# Working through a nanobody interface, mutation by mutation

The nanobody in this tutorial covers a mostly helical surface on a bacterial carboxymuconolactone decarboxylase family protein. That surface mixes aromatic, small and charged side chains and takes in the target's N-terminal loop.

Target sequence: MVPLPEPYRRFQEEYAQVWRAYDALGSAAHGAGPLDERSRALVKLGIAIGAQHEGAVHSHVRKALDAGVSKDEIRHAALLAVTTLGFPAMMAALTWVEDMLK

Starting nanobody: EVQLVESGGGLVQPGGSLRLSCAASGFTFGDGDIIGWVRRAPGKGEELVARLLISNGSTSYADSVKGRFTISADISKNTAYLQMNSLRVEDTAVYYCARDSLYYPFFDGDFAYWGQGTLVTVSS

The predicted pose of the binder on its target:
Amino acid sequence: MVPLPEPYRRFQEEYAQVWRAYDALGSAAHGAGPLDERSRALVKLGIAIGAQHEGAVHSHVRKALDAGVSKDEIRHAALLAVTTLGFPAMMAALTWVEDMLK
Amino acid sequence: EVQLVESGGGLVQPGGSLRLSCAASGFTFGDGDIIGWVRRAPGKGEELVARLLISNGSTSYADSVKGRFTISADISKNTAYLQMNSLRVEDTAVYYCARDSLYYPFFDGDFAYWGQGTLVTVSS
């Protein structure tokens, strides 16, 4: 278990209104359409993979597991990136996914 | 302002029970929220002991507490709980309630909001 990074904690304290607005935006986006919990979790994981943000991929693998997405489904989401992002980027994503599954 | 306030800690003998409460304010528990209980024993790092996804009730537990601890929530009271049974000396720690969500983004870290913690001491 990894604590929230220090810069983010300072941001929450120093810019509380901005953080609250961001949090509210996230909640609104999460509930704005008909996608179910599993589908939203997989889409968010795919977005994190596309952005190539290691920390985001780690976080969204954990959240997908919480939403009932299986380990094999999570691996498959990373593999799907290969024809859009290329093999090196897909391998990076798969590596980050495996960090959270093993 | 989002706040999590723990209560229910105290001194208890081995084999005893305690129920910790986590009262939330500034937000309502909802779809996508994940509630966790994290403990920090003296001289040790943080251990996630229990995790609850509010929307479907899915739970997970650390091996060290499985079968003894139960996480739950009462949405109408906006409160989460940790029922701790068969307590052992090694369960002595400060227990923190923490919140995360399925829609939170992009940083490598668990739980964006933390309470101040409540001390549980298990001793003879």

All structures and changes in binding here come from computation, and no measurement confirms them. Residues are numbered sequentially along each chain, without an antibody numbering scheme.

At the start, the binder's CDR3 loop supplies most of the interface, with help from CDR1, CDR2 and the framework. Each variant is made from, and compared with, the parent sequence, meaning the best design so far.

## Phenylalanine 106 to methionine

Does the phenylalanine 106 to methionine variant outperform the parent sequence at binding?

Prediction: No, they perform alike. In CDR3, phenylalanine rests against target Tyr22, whereas methionine only grazes target His53 and Ala56. That ring contact seems dispensable in this pose. The parent sequence stays.

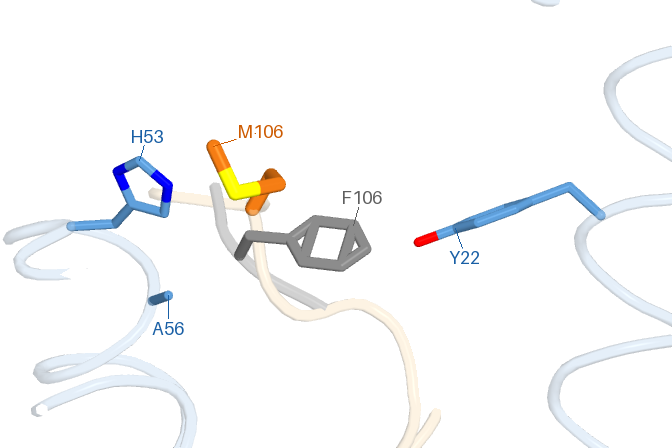
Phenylalanine 106 to methionine, with the old side chain gray, the new one orange, and target Tyr22, His53 and Ala56 blue. These views use one predicted model apiece and draw its polar contacts as dashes; some don't hold up in repeat predictions, and the text doesn't count them.

## Alanine 112 to proline

Does alanine 112 to proline affect how the nanobody binds?

Prediction: It seems to, and modelled binding improves greatly. This CDR3 residue keeps its backbone hydrogen bond to target Gln12 and now meets target Trp19. The pose shifts, bringing binder Ile34 against target Lys63 and binder Phe106 against target Trp19. Proline restricts the backbone and may steady the loop. The mutation is kept.

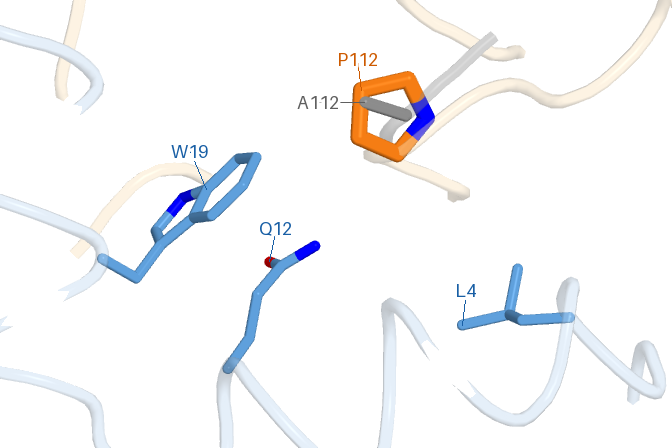
Alanine 112 to proline, with target Leu4, Gln12 and Trp19.

## Proline 105 to tyrosine

Does proline 105 to tyrosine give better affinity than the parent sequence has?

Prediction: Yes, better computed affinity. This CDR3 proline contacts only target Ala56. As the pose shifts again, tyrosine lies against target Ala48, Ala56 and His60, hydrogen-bonds to His53 and makes a backbone hydrogen bond to Tyr22. A large ring with a polar tip plausibly suits a space lined by alanines and histidines. The mutation carries forward.

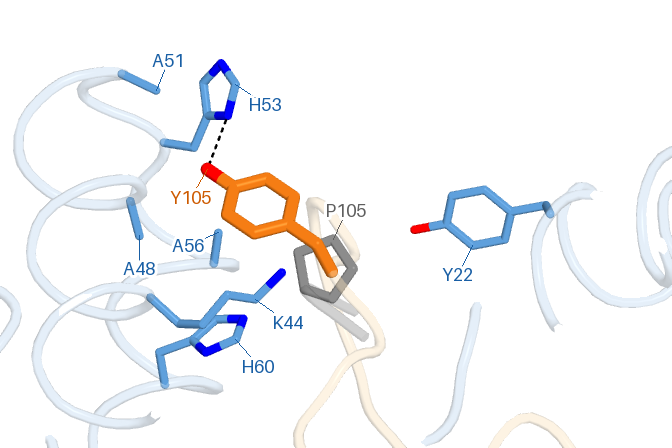
Proline 105 to tyrosine, with target Tyr22, Ala48, His53, Ala56 and His60.

## Leucine 102 to glutamine and tyrosine 104 to phenylalanine

With leucine 102 to glutamine and tyrosine 104 to phenylalanine, does the binder hold on more tightly?

Prediction: Seemingly yes, by a large computed margin. In CDR3, Gln102 stays against target His30, gives up leucine's packing against charged Glu37 and Lys63, and hydrogen-bonds to the Lys63 backbone. Binder Phe104 loses tyrosine's hydrogen bond to target Asp23 but adds Tyr22 to its contacts with Trp19 and Asp23. Each may better match the polarity of its surroundings, though neither can be credited alone. Both are kept.

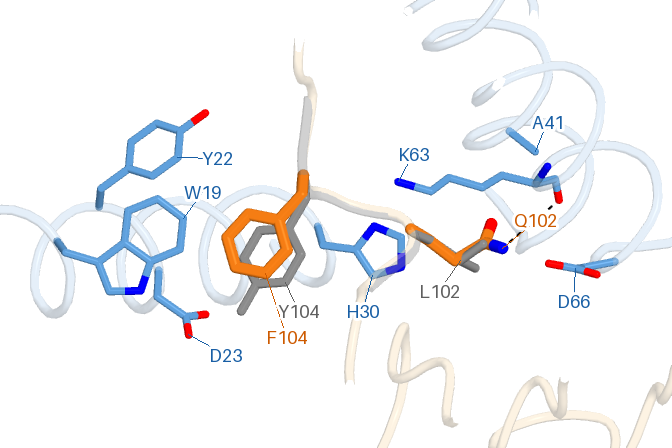
Leucine 102 to glutamine and tyrosine 104 to phenylalanine, with target Trp19, Tyr22, Asp23, His30 and Lys63.

## Tyrosine 103 to leucine

Suppose tyrosine 103 to leucine is introduced. What happens to binding?

Prediction: It is expected to weaken sharply. Leucine preserves this CDR3 position's contacts with target Gly26, Ser27 and His30, but neither touches nor hydrogen-bonds to Asp23. Reaching that carboxylate appears important, and the binder keeps Tyr103.

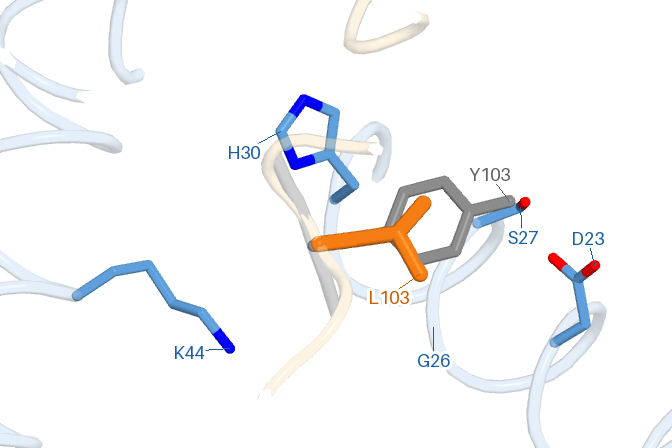
Tyrosine 103 to leucine, with target Asp23, Gly26, Ser27 and His30.

## Proline 112 to tyrosine

Does proline 112 to tyrosine leave binding better or worse?

Prediction: Worse, as modelled. In the parent sequence, proline now touches target Leu4 as well as Trp19. Tyrosine retains Trp19 and the backbone hydrogen bond to target Gln12, but loses Leu4. Extra bulk apparently cannot replace proline's compact, rigid fit, so proline stays.

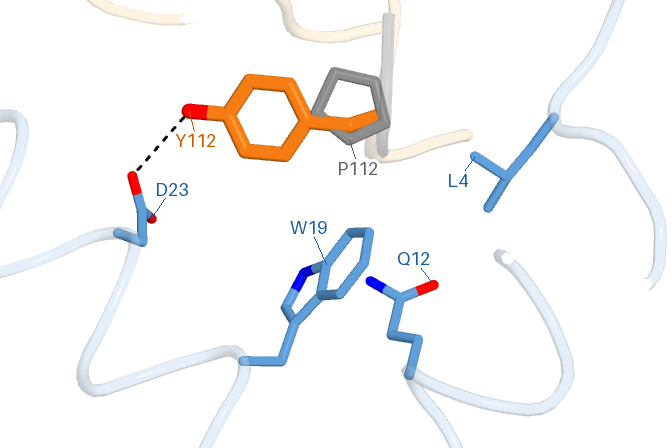
Proline 112 to tyrosine, with target Leu4, Gln12 and Trp19.

## Proline 112 to asparagine

Does the proline 112 to asparagine variant outperform the parent sequence?

Prediction: No, it underperforms by a wide margin and is dropped. Asparagine also keeps target Gln12 and Trp19 while losing Leu4. Binder Tyr105 loses its contacts with target Ala48 and His53 too, suggesting that a change here travels along the loop.

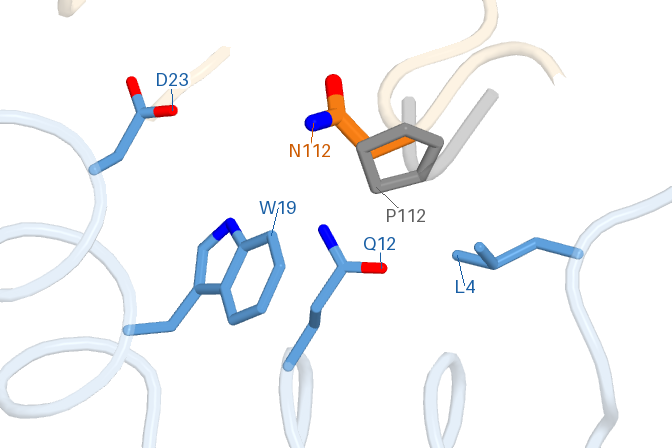
Proline 112 to asparagine, with target Leu4, Gln12 and Trp19.

## Proline 112 to serine

Does proline 112 to serine have any effect on binding?

Prediction: It seems to, and computed binding weakens greatly. Serine still touches target Trp19 but loses Leu4 and the backbone hydrogen bond to Gln12. Touching the tryptophan therefore seems insufficient to explain proline's advantage. The parent sequence stands.

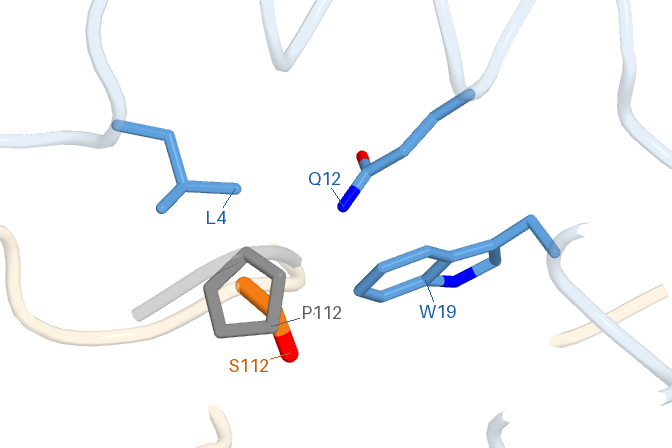
Proline 112 to serine, with target Leu4, Gln12 and Trp19.

## Tyrosine 103 to phenylalanine

Does tyrosine 103 to phenylalanine give the binder better affinity?

Prediction: No, far poorer modelled affinity. The ring still covers target Gly26, Ser27 and His30, but the interactions with Asp23 and the backbone hydrogen bond to Lys44 disappear. Since only a hydroxyl is removed, its bond to target Asp23 is probably central, as the leucine variant also suggests. Tyrosine stays.

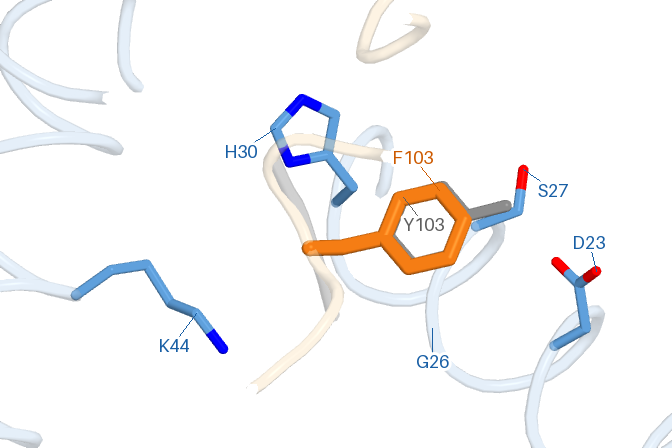
Tyrosine 103 to phenylalanine, with target Asp23, His30 and Lys44.

## Aspartate 31 to asparagine

Does the aspartate 31 to asparagine variant hold the target more tightly?

Prediction: Seemingly not; its predicted grip loosens. In CDR1, aspartate forms a salt bridge with target Arg40 while sitting near the like-charged Glu37. Neutral asparagine merely brushes target His30. The attraction appears to outweigh the repulsion, and aspartate is retained.

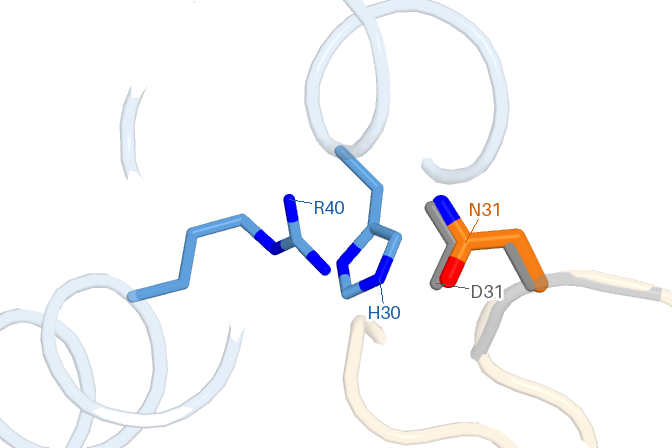
Aspartate 31 to asparagine, with target His30 and Arg40.

## Aspartate 31 to glycine

Suppose the mutation is aspartate 31 to glycine. How does binding respond?

Prediction: It is expected to weaken greatly. Glycine likewise loses the salt bridge to target Arg40 and scarcely reaches His30. Added flexibility in CDR1 may explain why the cost is larger than with asparagine. The variant is set aside.

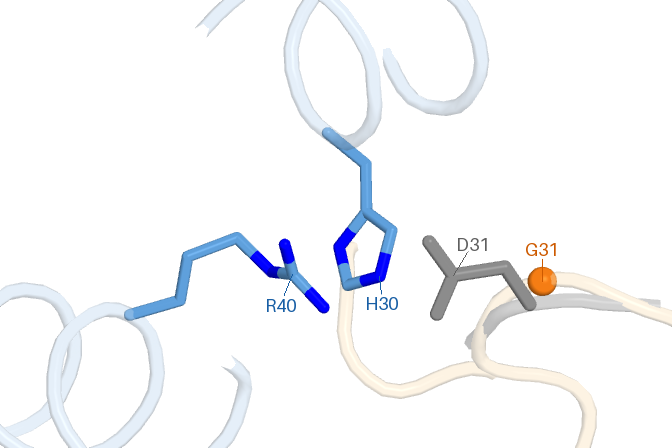
Aspartate 31 to glycine, with target His30 and Arg40.

## Tyrosine 105 to isoleucine and aspartate 108 to isoleucine

Do tyrosine 105 to isoleucine and aspartate 108 to isoleucine leave binding better or worse?

Prediction: Much worse, as computed. Binder Ile105 keeps target Ala56 and His60 but loses Ala48 and the hydrogen bond to His53. Further along CDR3, Ile108 touches target Pro5 as aspartate does. Losing tyrosine's reach is a plausible cause, but either mutation could contribute. Neither is kept.

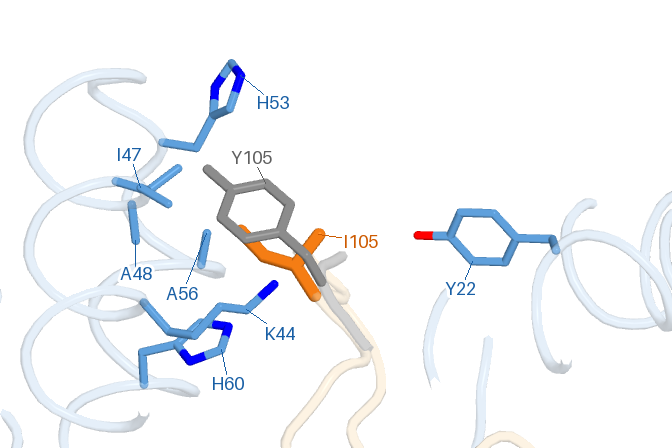
Tyrosine 105 to isoleucine, with target Ala48, His53, Ala56 and His60.

## Aspartate 108 to leucine

Does the aspartate 108 to leucine variant outperform the parent sequence?

Prediction: No, it underperforms. Leucine keeps the contact with target Pro5 and adds Tyr8, so the contacts do not explain the result. The parent sequence is unchanged.

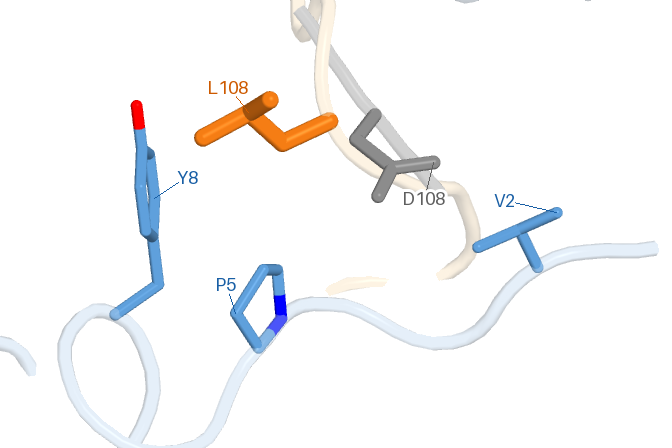
Aspartate 108 to leucine, with target Val2, Pro5 and Tyr8.

## Glycine 109 to aspartate and proline 112 to glycine

Do glycine 109 to aspartate and proline 112 to glycine affect binding?

Prediction: They seem to, and modelled binding weakens sharply. In CDR3, Gly109 only skims the target's N-terminal loop, whereas aspartate forms a salt bridge with target Arg62. Binder Gly112 keeps the backbone hydrogen bond to target Gln12 but loses Leu4 and Trp19. The decline fits the other proline 112 replacements, although aspartate's own effect is unknown. Both mutations are dropped.

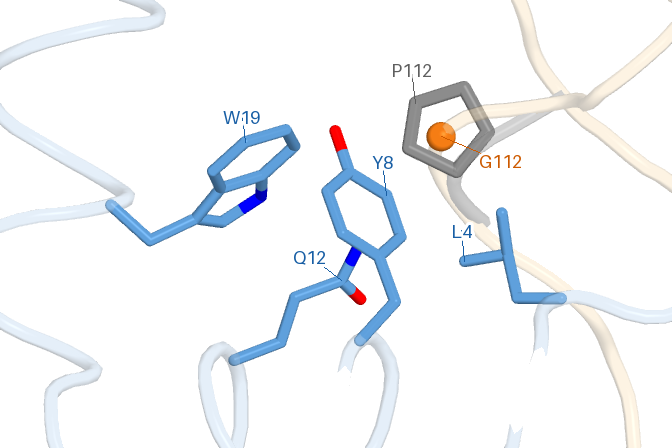
Proline 112 to glycine, with target Leu4, Gln12 and Trp19.

## Serine 58 to alanine

Does serine 58 to alanine improve affinity for the target?

Prediction: No, computed affinity is poorer. This CDR2 serine sits against target Asp66, which alanine hardly reaches. A hydroxyl may be the better neighbor for a carboxylate, even without a modelled hydrogen bond. Serine stays.

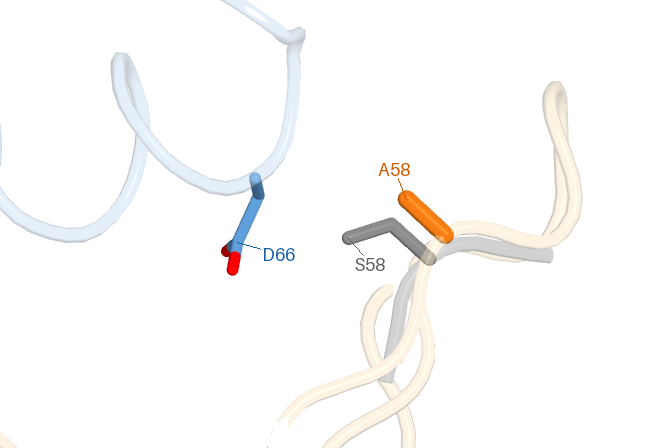
Serine 58 to alanine, with target Asp66.

## Phenylalanine 107 to threonine

Does the phenylalanine 107 to threonine variant grip more tightly?

Prediction: Seemingly not; its modelled hold loosens. This CDR3 position trades target His53 for Gly55, and binder Phe104 loses its backbone hydrogen bond to target His60. The ring at 107 may help seat the neighboring loop residues, and it is retained.

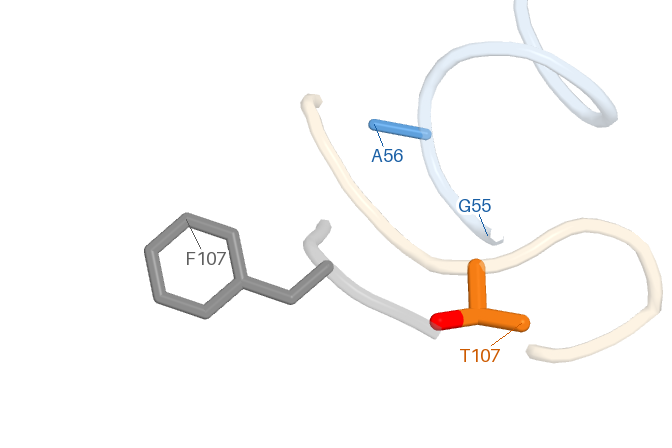
Phenylalanine 107 to threonine, with the old binder laid onto the new pose beside target Gly55 and Ala56.

## Glutamine 102 to glutamate and tyrosine 105 to proline

Suppose glutamine 102 to glutamate and tyrosine 105 to proline arrive together. What happens to binding?

Prediction: It is expected to fall steeply. Binder Glu102 gains a salt bridge to target Arg40 and a hydrogen bond to His30, but loses the Lys63 backbone bond and approaches negative Glu37. Binder Pro105 touches only target Tyr22. Repulsion and the missing tyrosine contacts could both contribute. Neither mutation carries forward.

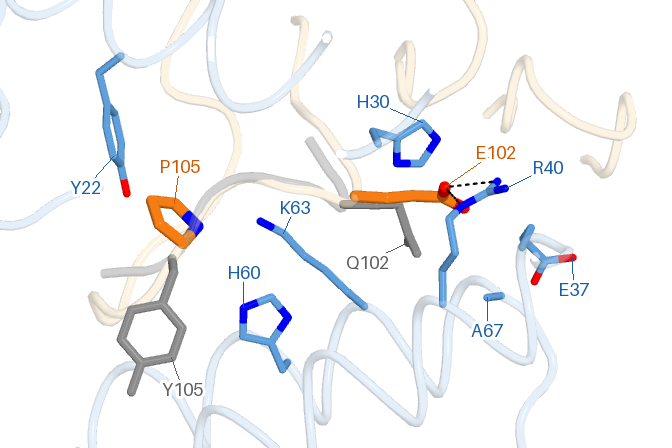
Glutamine 102 to glutamate and tyrosine 105 to proline, with target Tyr22, His30, Glu37, Arg40 and Lys63.

## Arginine 99 to lysine

Does arginine 99 to lysine leave binding better or worse?

Prediction: Worse, as modelled. In CDR3, arginine forms a salt bridge with target Asp23, while lysine finds no lasting partner. Both are positive, so arginine's reach and broad guanidinium group probably matter. Arginine stays.

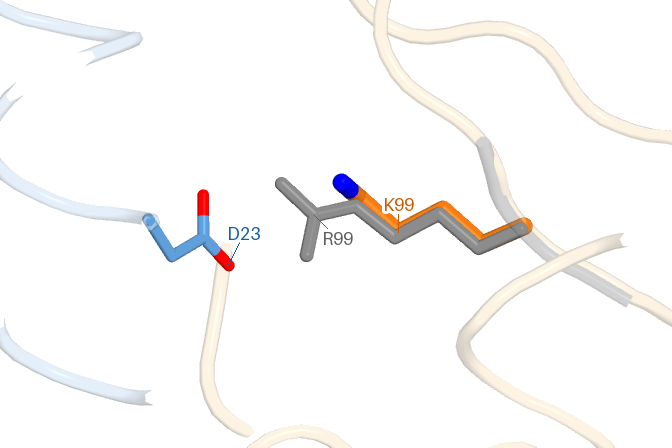
Arginine 99 to lysine, with target Asp23.

## Aspartate 31 to leucine and arginine 51 to lysine

Does a variant with aspartate 31 to leucine and arginine 51 to lysine outperform the parent sequence?

Prediction: No, it falls far short. Binder Leu31 touches target His30 and Arg40 but cannot form a salt bridge. In CDR2, Lys51 preserves the bridge to target Asp66 and avoids arginine's closeness to positive Arg62. Earlier variants point toward position 31 as a cause, though this pair cannot isolate it. Neither mutation is kept.

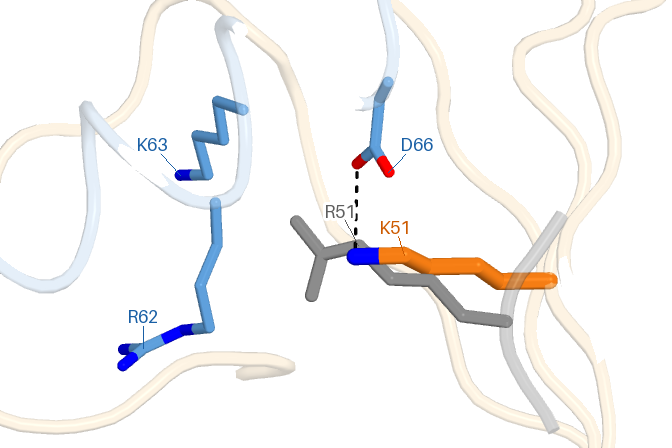
Arginine 51 to lysine, with target Arg62, Lys63 and Asp66.

## The resulting design

The best design combines alanine 112 to proline, proline 105 to tyrosine, leucine 102 to glutamine and tyrosine 104 to phenylalanine. It is predicted to bind far better than the starting nanobody, with a confidently modelled interface.

Final nanobody: EVQLVESGGGLVQPGGSLRLSCAASGFTFGDGDIIGWVRRAPGKGEELVARLLISNGSTSYADSVKGRFTISADISKNTAYLQMNSLRVEDTAVYYCARDSQYFYFFDGDFPYWGQGTLVTVSS

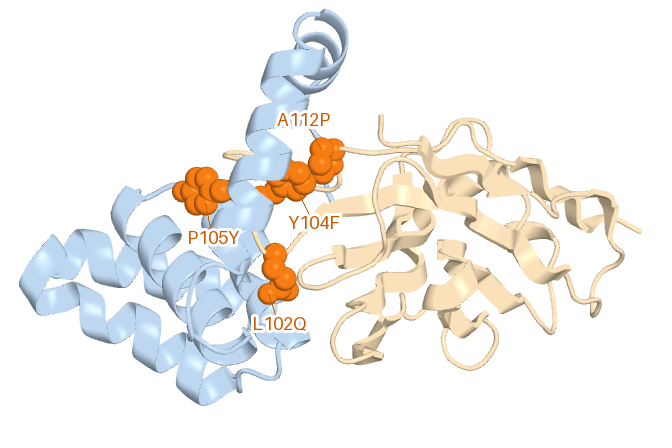
The final complex, with the target pale blue, the binder pale orange and side chains that differ from the start as orange spheres.

## What this target wants from a binder

The predictions favor a CDR3 with rigid proline at 112, beside target Leu4 and Trp19, and tyrosines at 103 and 105 that hydrogen-bond to target Asp23 and His53 respectively. They also favor, as a pair, neutral polar glutamine at 102 and phenylalanine at 104, whose ring meets target Trp19 and Tyr22.

Around this core, they favor binder Asp31 opposite target Arg40, binder Arg99 opposite target Asp23, binder Ser58 beside target Asp66, and a ring at binder position 107 against target His53.

They argue against replacing the binder's proline at 112, removing the hydroxyl at 103, neutralizing 31, shortening 99 or making 108 hydrophobic. An added contact or a conservative swap is no guarantee of better predicted binding.